Minibinder design against a Peptostreptococcaceae beta-propeller protein

A tyrosine on one of the target's strands lay beneath the starting binder's third helix, with a glutamate and an arginine elsewhere in the same site. The target was the prolow-density lipoprotein receptor-related protein 1-like beta-propeller domain-containing protein from Peptostreptococcaceae, possibly just one domain of it, and the binder was an 88-residue helical protein. All structures and binding effects described here were computed, not measured.

Target sequence: MKKFKLILLFTLMFTILSSTCSNATDKYSKIYPDCKTKKGKYTISYTKKKGLNLYIKGNSKPVVSIPYSPEILDYVLNDEKIYYSYNKKIMQFDISTKKKISIKEFKNNPNICAVRDEYIYVTVYPFDENHEGAYETDFYKINMKNKETKLLAKNASSIVLAENNIFYRPTTTDVSGQPLYSIDYNGKNLKKISDDVIHYQVINKKLYFVTESIQDFIQTVYVSNVDGTDKKQLAGNIDGYVYNITPTDIYYSVIGNDTKNYKLNLSTKKIEIVKQINTNVYELNY

Starting binder: SVSEFVDVLLEIVKNGDPEKVDELEELLDEAPPEMAFYLKLGARAVYKKFGDDPDAIELVKKFVLIADIGGSIEEVIKAVRDYLEKKR

The predicted pose of the binder on its target:
Amino acid sequence: MKKFKLILLFTLMFTILSSTCSNATDKYSKIYPDCKTKKGKYTISYTKKKGLNLYIKGNSKPVVSIPYSPEILDYVLNDEKIYYSYNKKIMQFDISTKKKISIKEFKNNPNICAVRDEYIYVTVYPFDENHEGAYETDFYKINMKNKETKLLAKNASSIVLAENNIFYRPTTTDVSGQPLYSIDYNGKNLKKISDDVIHYQVINKKLYFVTESIQDFIQTVYVSNVDGTDKKQLAGNIDGYVYNITPTDIYYSVIGNDTKNYKLNLSTKKIEIVKQINTNVYELNY
Amino acid sequence: SVSEFVDVLLEIVKNGDPEKVDELEELLDEAPPEMAFYLKLGARAVYKKFGDDPDAIELVKKFVLIADIGGSIEEVIKAVRDYLEKKR
């Protein structure tokens, strides 16, 4: 009993940590500069000094080496291919053949939101660079096999893919919260989940989202089903800016003379100062 | 750190010090996965302290937009330098 209970506890702890590192974002993860990640058989290093380098265990030399370019913000690794936006194009690099191809060109540099199955999900500003007063980005999916491009939503940003639906907010220039919407993978069945949403994330098939009114800067954290039903408040009256949510903790910043970061434990309600920010913990939909 | 970014940004907006822009850029270079968080927190801080200044609000709007659409550090720095140009 005692030995089994202790082993189970350690196994649960390691499983939780491994699940956090390999949660829903791992399927759609971007590779950011100054981050070291693992993706399948690859250890990935992406830095300004050395660019993007992929390693296989036991090899000191990279199997892929791409020099740094300030015009490439991030990369997406999926199914032995690397995707990136460069010069208004969605590019695909095949790891095994070293071939680069252009999948689709837009009027402006697209932002790659995710690669899932045979589709690439992107947002792009649809107007030329001289079109004043328009800030709206459009959300597309691109079929990699036939390169067919489908508009899923106009005026959409901050894309989060769930199993059977997609969450987004309107593109905004406002610091206040925006309505949070859900559509299916064909851009149909539009539903408003909540008003005044700042941040949201899908964790273990649940939707976590934060609301705020600009008037008092007080934030409230909710959890619901991914269809918006069974909404429950996890924490309220947060005088701060929530930047990450996990099943166990809420992370927020308090702006003042000296900005401080805090962690609120959802079970104990205890608050403690966070000294160091873990980038994997901060992969929220911003 | 995000604290340093916010403090430097507020100093730039308050005092119009172009020398601090290089420091701001260096802070963004160190935080690429967190840039959207830095921009939204910075925009909120500027809005809170300088919300009556239309030039500061224009900077806020650009920061929020760049964060939402996944823009570049170059675009952020241009927005800051454009703000400073208006204050000369």

At the outset, binder helix 3 lay across that tyrosine, Y241, and the target's F217, Y243 and I255. Helix 4 ran along the target loop spanning R169 to V175, and helix 1 reached target D258 and T259.

Variant 1. K40E, L41A and K48Q, all in binder helix 3, reduced predicted binding. K40 had rested on target Y286, near the like-charged R169, whereas the glutamate only grazed Y241. L41 had covered target Y241, S253 and I255, but alanine hardly reached I255. Q48 kept the lysine's contact with target F217, and the binder shifted its pose. Lost hydrophobic packing at position 41 was a plausible cause, though the changes were not tested separately.

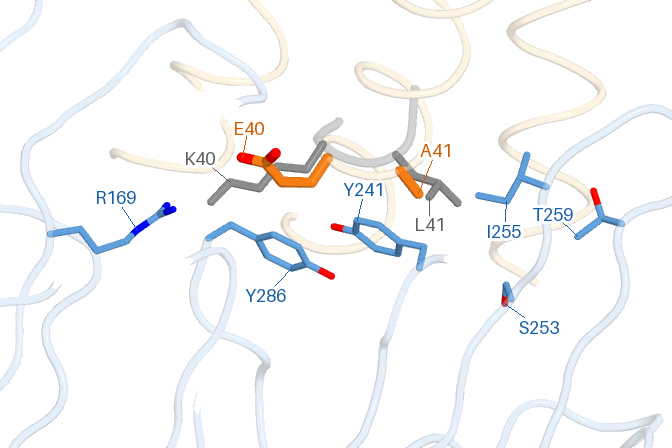
K40E and L41A near target R169, Y241, I255 and Y286, with old side chains in gray, new ones in orange and target residues in blue. In every panel, a dashed line is a polar contact in that particular model; the text follows the consensus of the predictions, so the two can differ.

Variant 2. With E34H in the loop before helix 3, F37L in helix 3 and D68E in helix 4, predicted binding was essentially unchanged. Binder position 34 stayed at the fringe of the site. L37 kept the phenylalanine's contacts with target Y243 and Y286 but lost Y241. E68 retained the salt bridge to target R169 and traded a hydrogen bond to the T172 backbone for one to S157. The starting design remained the best so far.

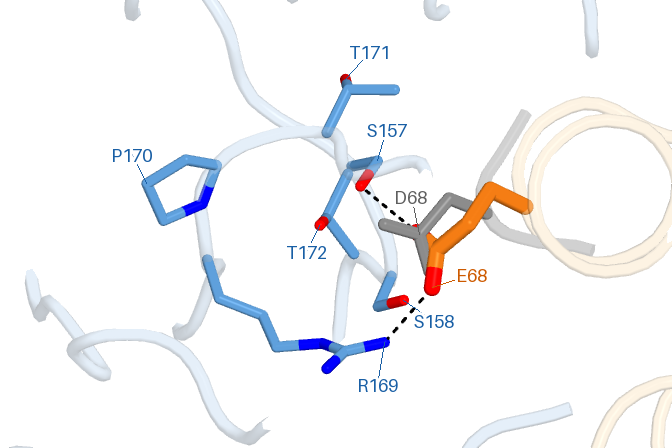
D68E beside target S157, S158, R169 and T172.

Variant 3. K40E and R44E in helix 3, together with L65N in helix 4, were predicted to impair binding severely. No reliable bound arrangement emerged. Binder R44 had formed a salt bridge with target E212, hydrogen-bonded to the F217 backbone and lain against Y241, while L65 had rested on target Y135 and T173. A glutamate facing E212 would be expected to repel it, although the other changes may have contributed.

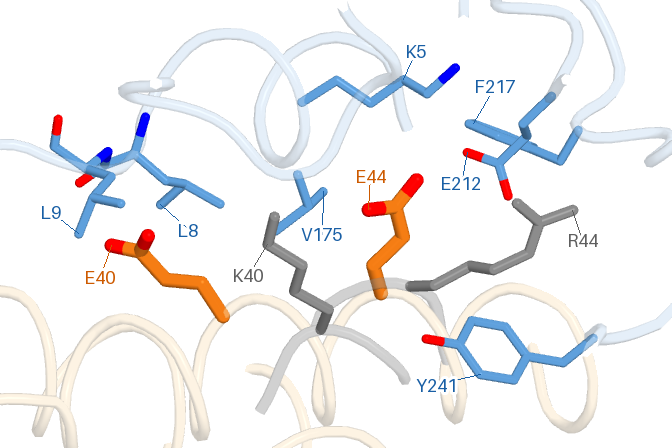
R44E and K40E with target V175, E212, F217 and Y241.

Variant 4. D68E on its own left predicted binding about the same and was not kept. The longer side chain again paired with target R169 and hydrogen-bonded to S157, touching T172 without the aspartate's bond to its backbone. This polar pocket seemed to accept an acid of either length.

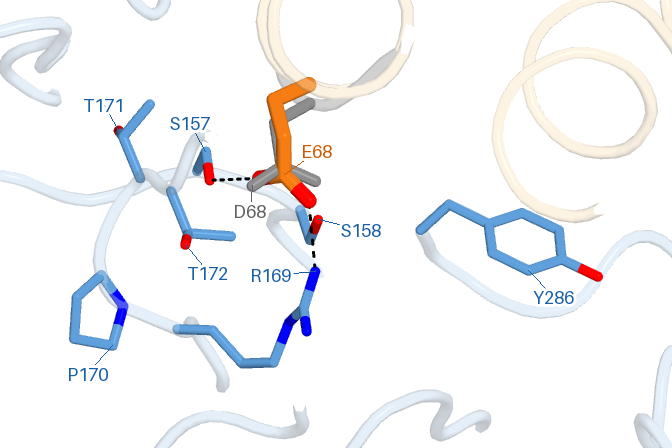
D68E among target S157, R169, T171 and T172.

Variant 5. V2L in helix 1, F37L in helix 3 and G70N in the loop after helix 4 improved predicted binding. V2 had only brushed target N261, while the larger leucine made a hydrophobic contact with I277. L37 held on to target Y241 and Y243 and exchanged Y286 for I277. N70 reached target N111, where glycine had offered no side chain. Binder R44 also moved its backbone hydrogen bond from target F217 to V175. F37L had appeared in the neutral variant 2, hinting that the other changes mattered more, but none was isolated. All three were carried forward.

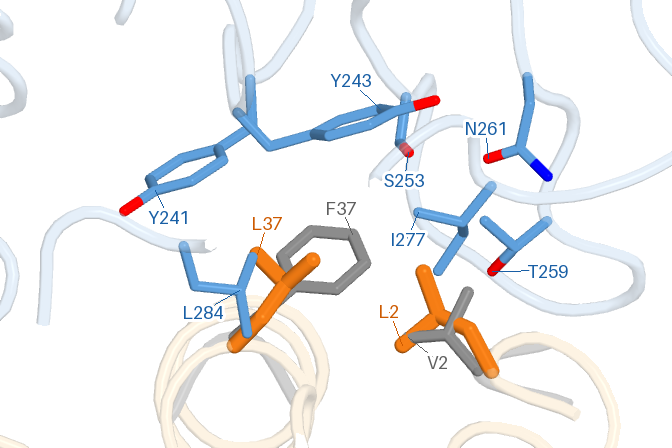
F37L and V2L near target Y241, Y243, N261 and I277.

Variant 6. After L41D and Y47F in helix 3 and K61A in helix 4, the modelled interaction got much weaker. The binder had no dependable placement. Its L41 had sat on target Y241 and I255, Y47 on V175 and F217, and K61 on T173. Burying an aspartate against a hydrophobic patch is costly and seemed the likeliest cause, but the lost hydroxyl and lysine could not be excluded.

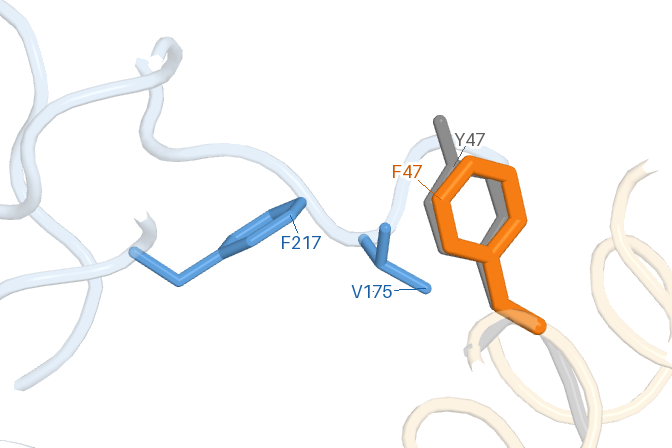
Y47F beside target V175 and F217, with the variant laid onto the earlier design's pose.

Variant 7. D7K in helix 1, P32R in the loop before helix 3 and K61E in helix 4 made the modelled interaction stronger. D7 had hydrogen-bonded to the backbone of target D258, while K7 found no consistent partner. R32 touched target P33 as the proline had, and E61 stayed on target T173. Elsewhere, binder A45, I69 and S72 gained contacts with target I255, Y135 and L73, respectively. Removing an acid near D258 may have helped, but the contacts did not single out a cause. This became the best design so far.

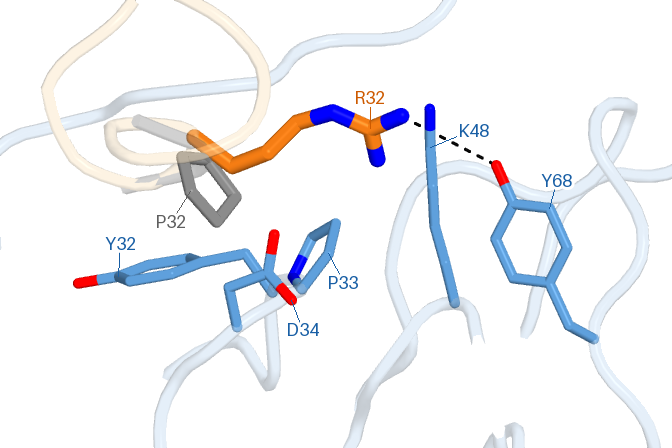
P32R near target Y32, P33 and D34.

Variant 8. S72P, in the loop after helix 4, was predicted to improve binding. Both serine and proline lay against target L73, so no new partner explained the gain. The proline ring may have suited the leucine better than a hydroxyl did, or it may have stiffened the loop. The change was retained. In models of this design, binder K7 also formed a salt bridge with target D258.

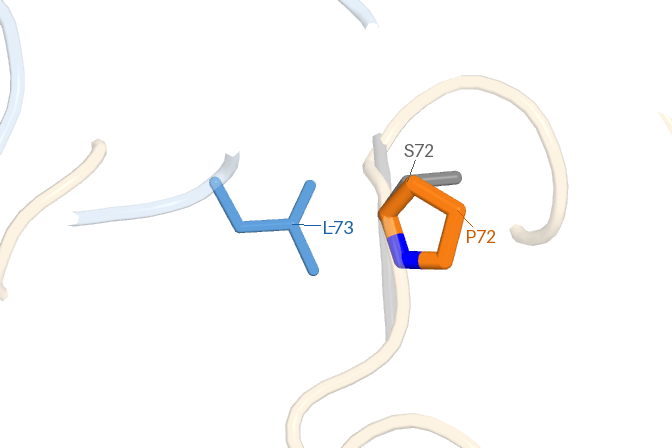
S72P next to target L73.

Variant 9. K40N in helix 3 made no real difference to predicted binding. The asparagine removed a positive charge near target R169, kept the contact with Y241 and added a hydrogen bond to it. These apparent gains brought no net benefit, suggesting that the like-charge pairing had cost little. K40 stayed.

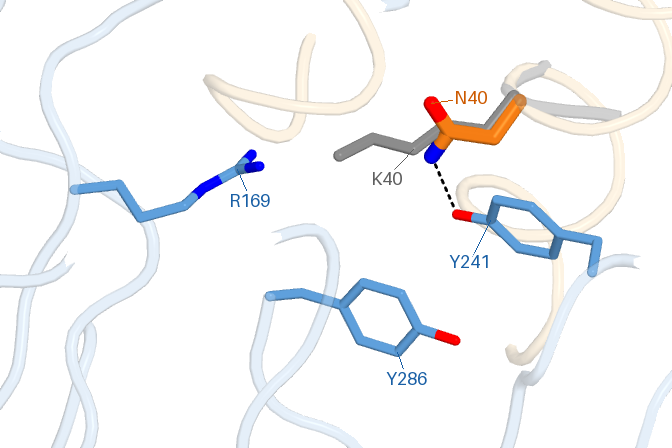
K40N with target R169, Y241 and Y286.

Variant 10. I69Q in helix 4 reduced predicted binding. The isoleucine had packed against target Y135, whereas glutamine only skimmed N111 and T137. Neighboring binder D68 lost its hydrogen bond to the target's T172 backbone, and a new salt bridge from binder E74 to target K48 did not compensate. The aromatic ring of Y135 apparently preferred a nonpolar partner.

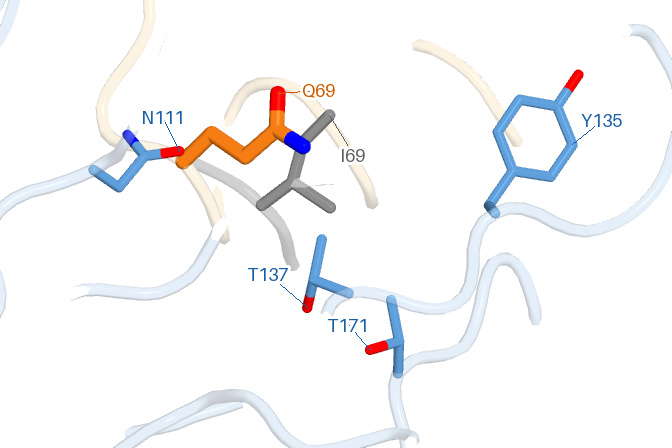
I69Q near target N111, Y135 and T137.

Variant 11. With K7V in helix 1, L37P in helix 3 and E61Y in helix 4, predicted binding was greatly reduced. The modelling settled on no clear complex. Binder K7 had paired with target D258, L37 had covered Y241 and Y243, and E61 had touched T173. Proline lacks a backbone amide hydrogen and could have distorted helix 3, though its effect could not be separated from the others.

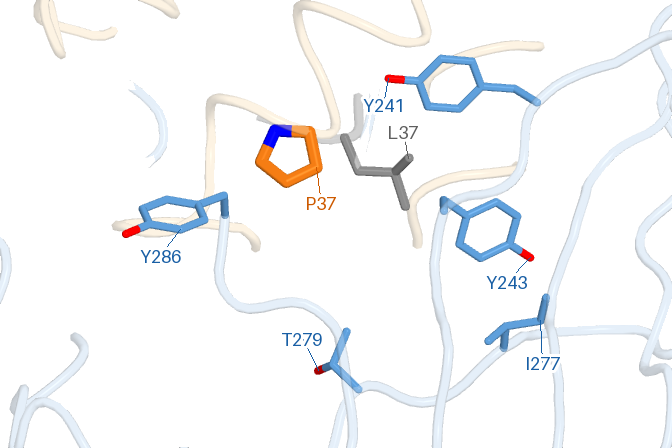
L37P beside target Y241, Y243 and I277.

Variant 12. E34R in the loop before helix 3, with E61R and D68S in helix 4, weakened the modelled interaction. R34 gave up the glutamate's contact with target I277 but hydrogen-bonded to the T279 backbone and touched E283. R61 remained on target T173. S68 still hydrogen-bonded to target S157 and T172, but lost the bond to S158 and the salt bridge to R169. The binder's K7 salt bridge and its I69 contact with target Y135 also disappeared. Since either acid had served at position 68, losing that charge was a reasonable but unproven explanation.

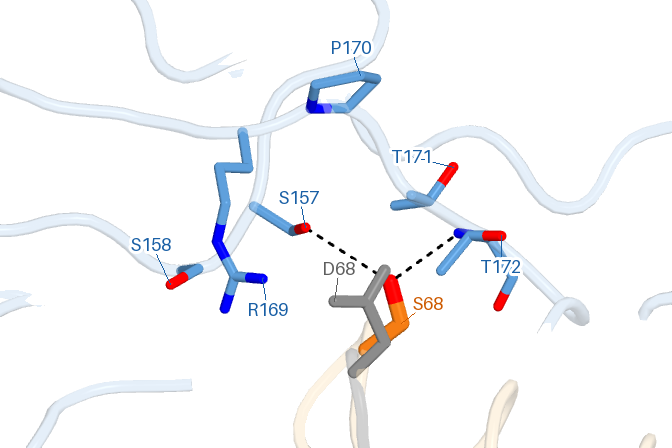
D68S among target S157, S158, R169 and T172.

Variant 13. L41I in helix 3 left predicted binding roughly unchanged. Isoleucine covered target Y241 and I255 as leucine had, although the pose shifted and binder A45 lost touch with I255. A similar hydrophobic volume appeared sufficient, and leucine was kept.

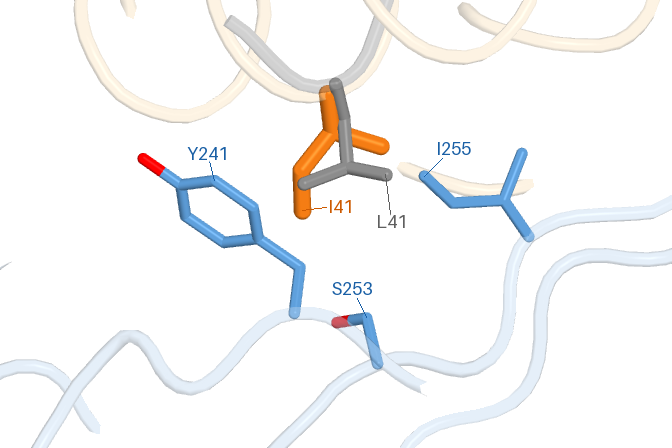
L41I against target Y241, S253 and I255.

Variant 14. R44D in helix 3 was predicted to impair binding drastically. No credible docked structure remained. The arginine had paired with target E212, hydrogen-bonded to the V175 backbone and packed against V175 and Y241. A short, negative aspartate could hardly replace these interactions and would probably repel E212. This single change supported the reading of variant 3, which also put an acid here.

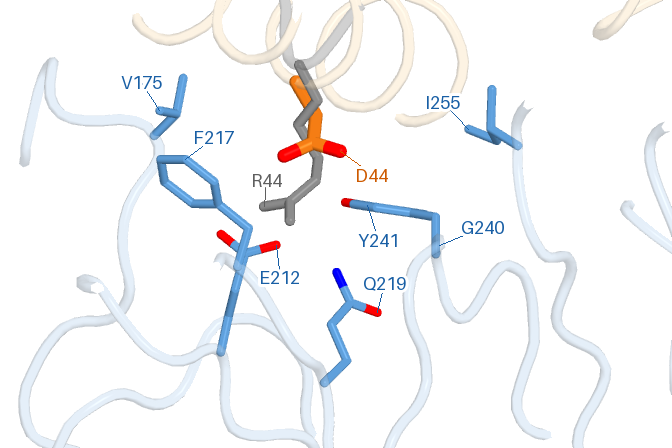
R44D with target V175, E212, F217 and Y241.

The best design overall was variant 8, carrying V2L, D7K, P32R, F37L, K61E, G70N and S72P. Its predicted binding was far better than that of the starting design, and its interface was modelled with confidence.

Final binder: SLSEFVKVLLEIVKNGDPEKVDELEELLDEARPEMALYLKLGARAVYKKFGDDPDAIELVEKFVLIADINGPIEEVIKAVRDYLEKKR

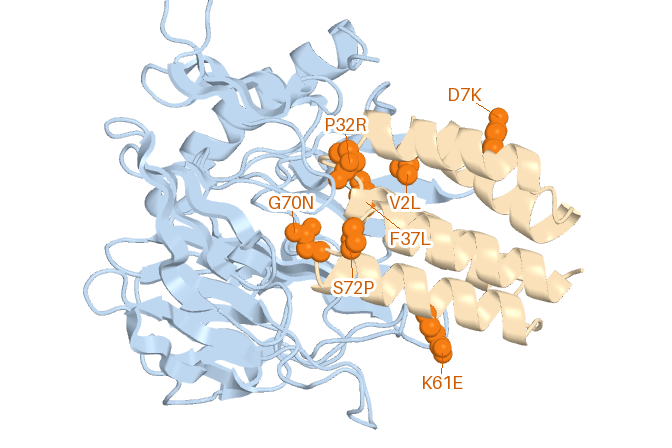
The final complex, with the target in pale blue, the binder in pale orange and side chains that differ from the start as orange spheres.

The predictions favored a binder anchored by helices 3 and 4. The clearest single-change evidence supported arginine at binder position 44, facing target E212, a hydrophobic residue at 69 against Y135, and proline at 72 against L73. Leucine or isoleucine suited binder position 41 over target Y241 and I255, and either acid suited 68 beside R169 and S157. Position 40 accepted lysine or asparagine. Binder L2, K7, R32, L37, E61 and N70 were favored only in combinations, while Y47 and L65 supplied packing that was never tested alone.

The predictions argued most directly against an acid at binder position 44 and glutamine at 69. Less certainly, because other changes accompanied them, they disfavored alanine or aspartate at 41, proline at 37 and loss of the negative charge at 68.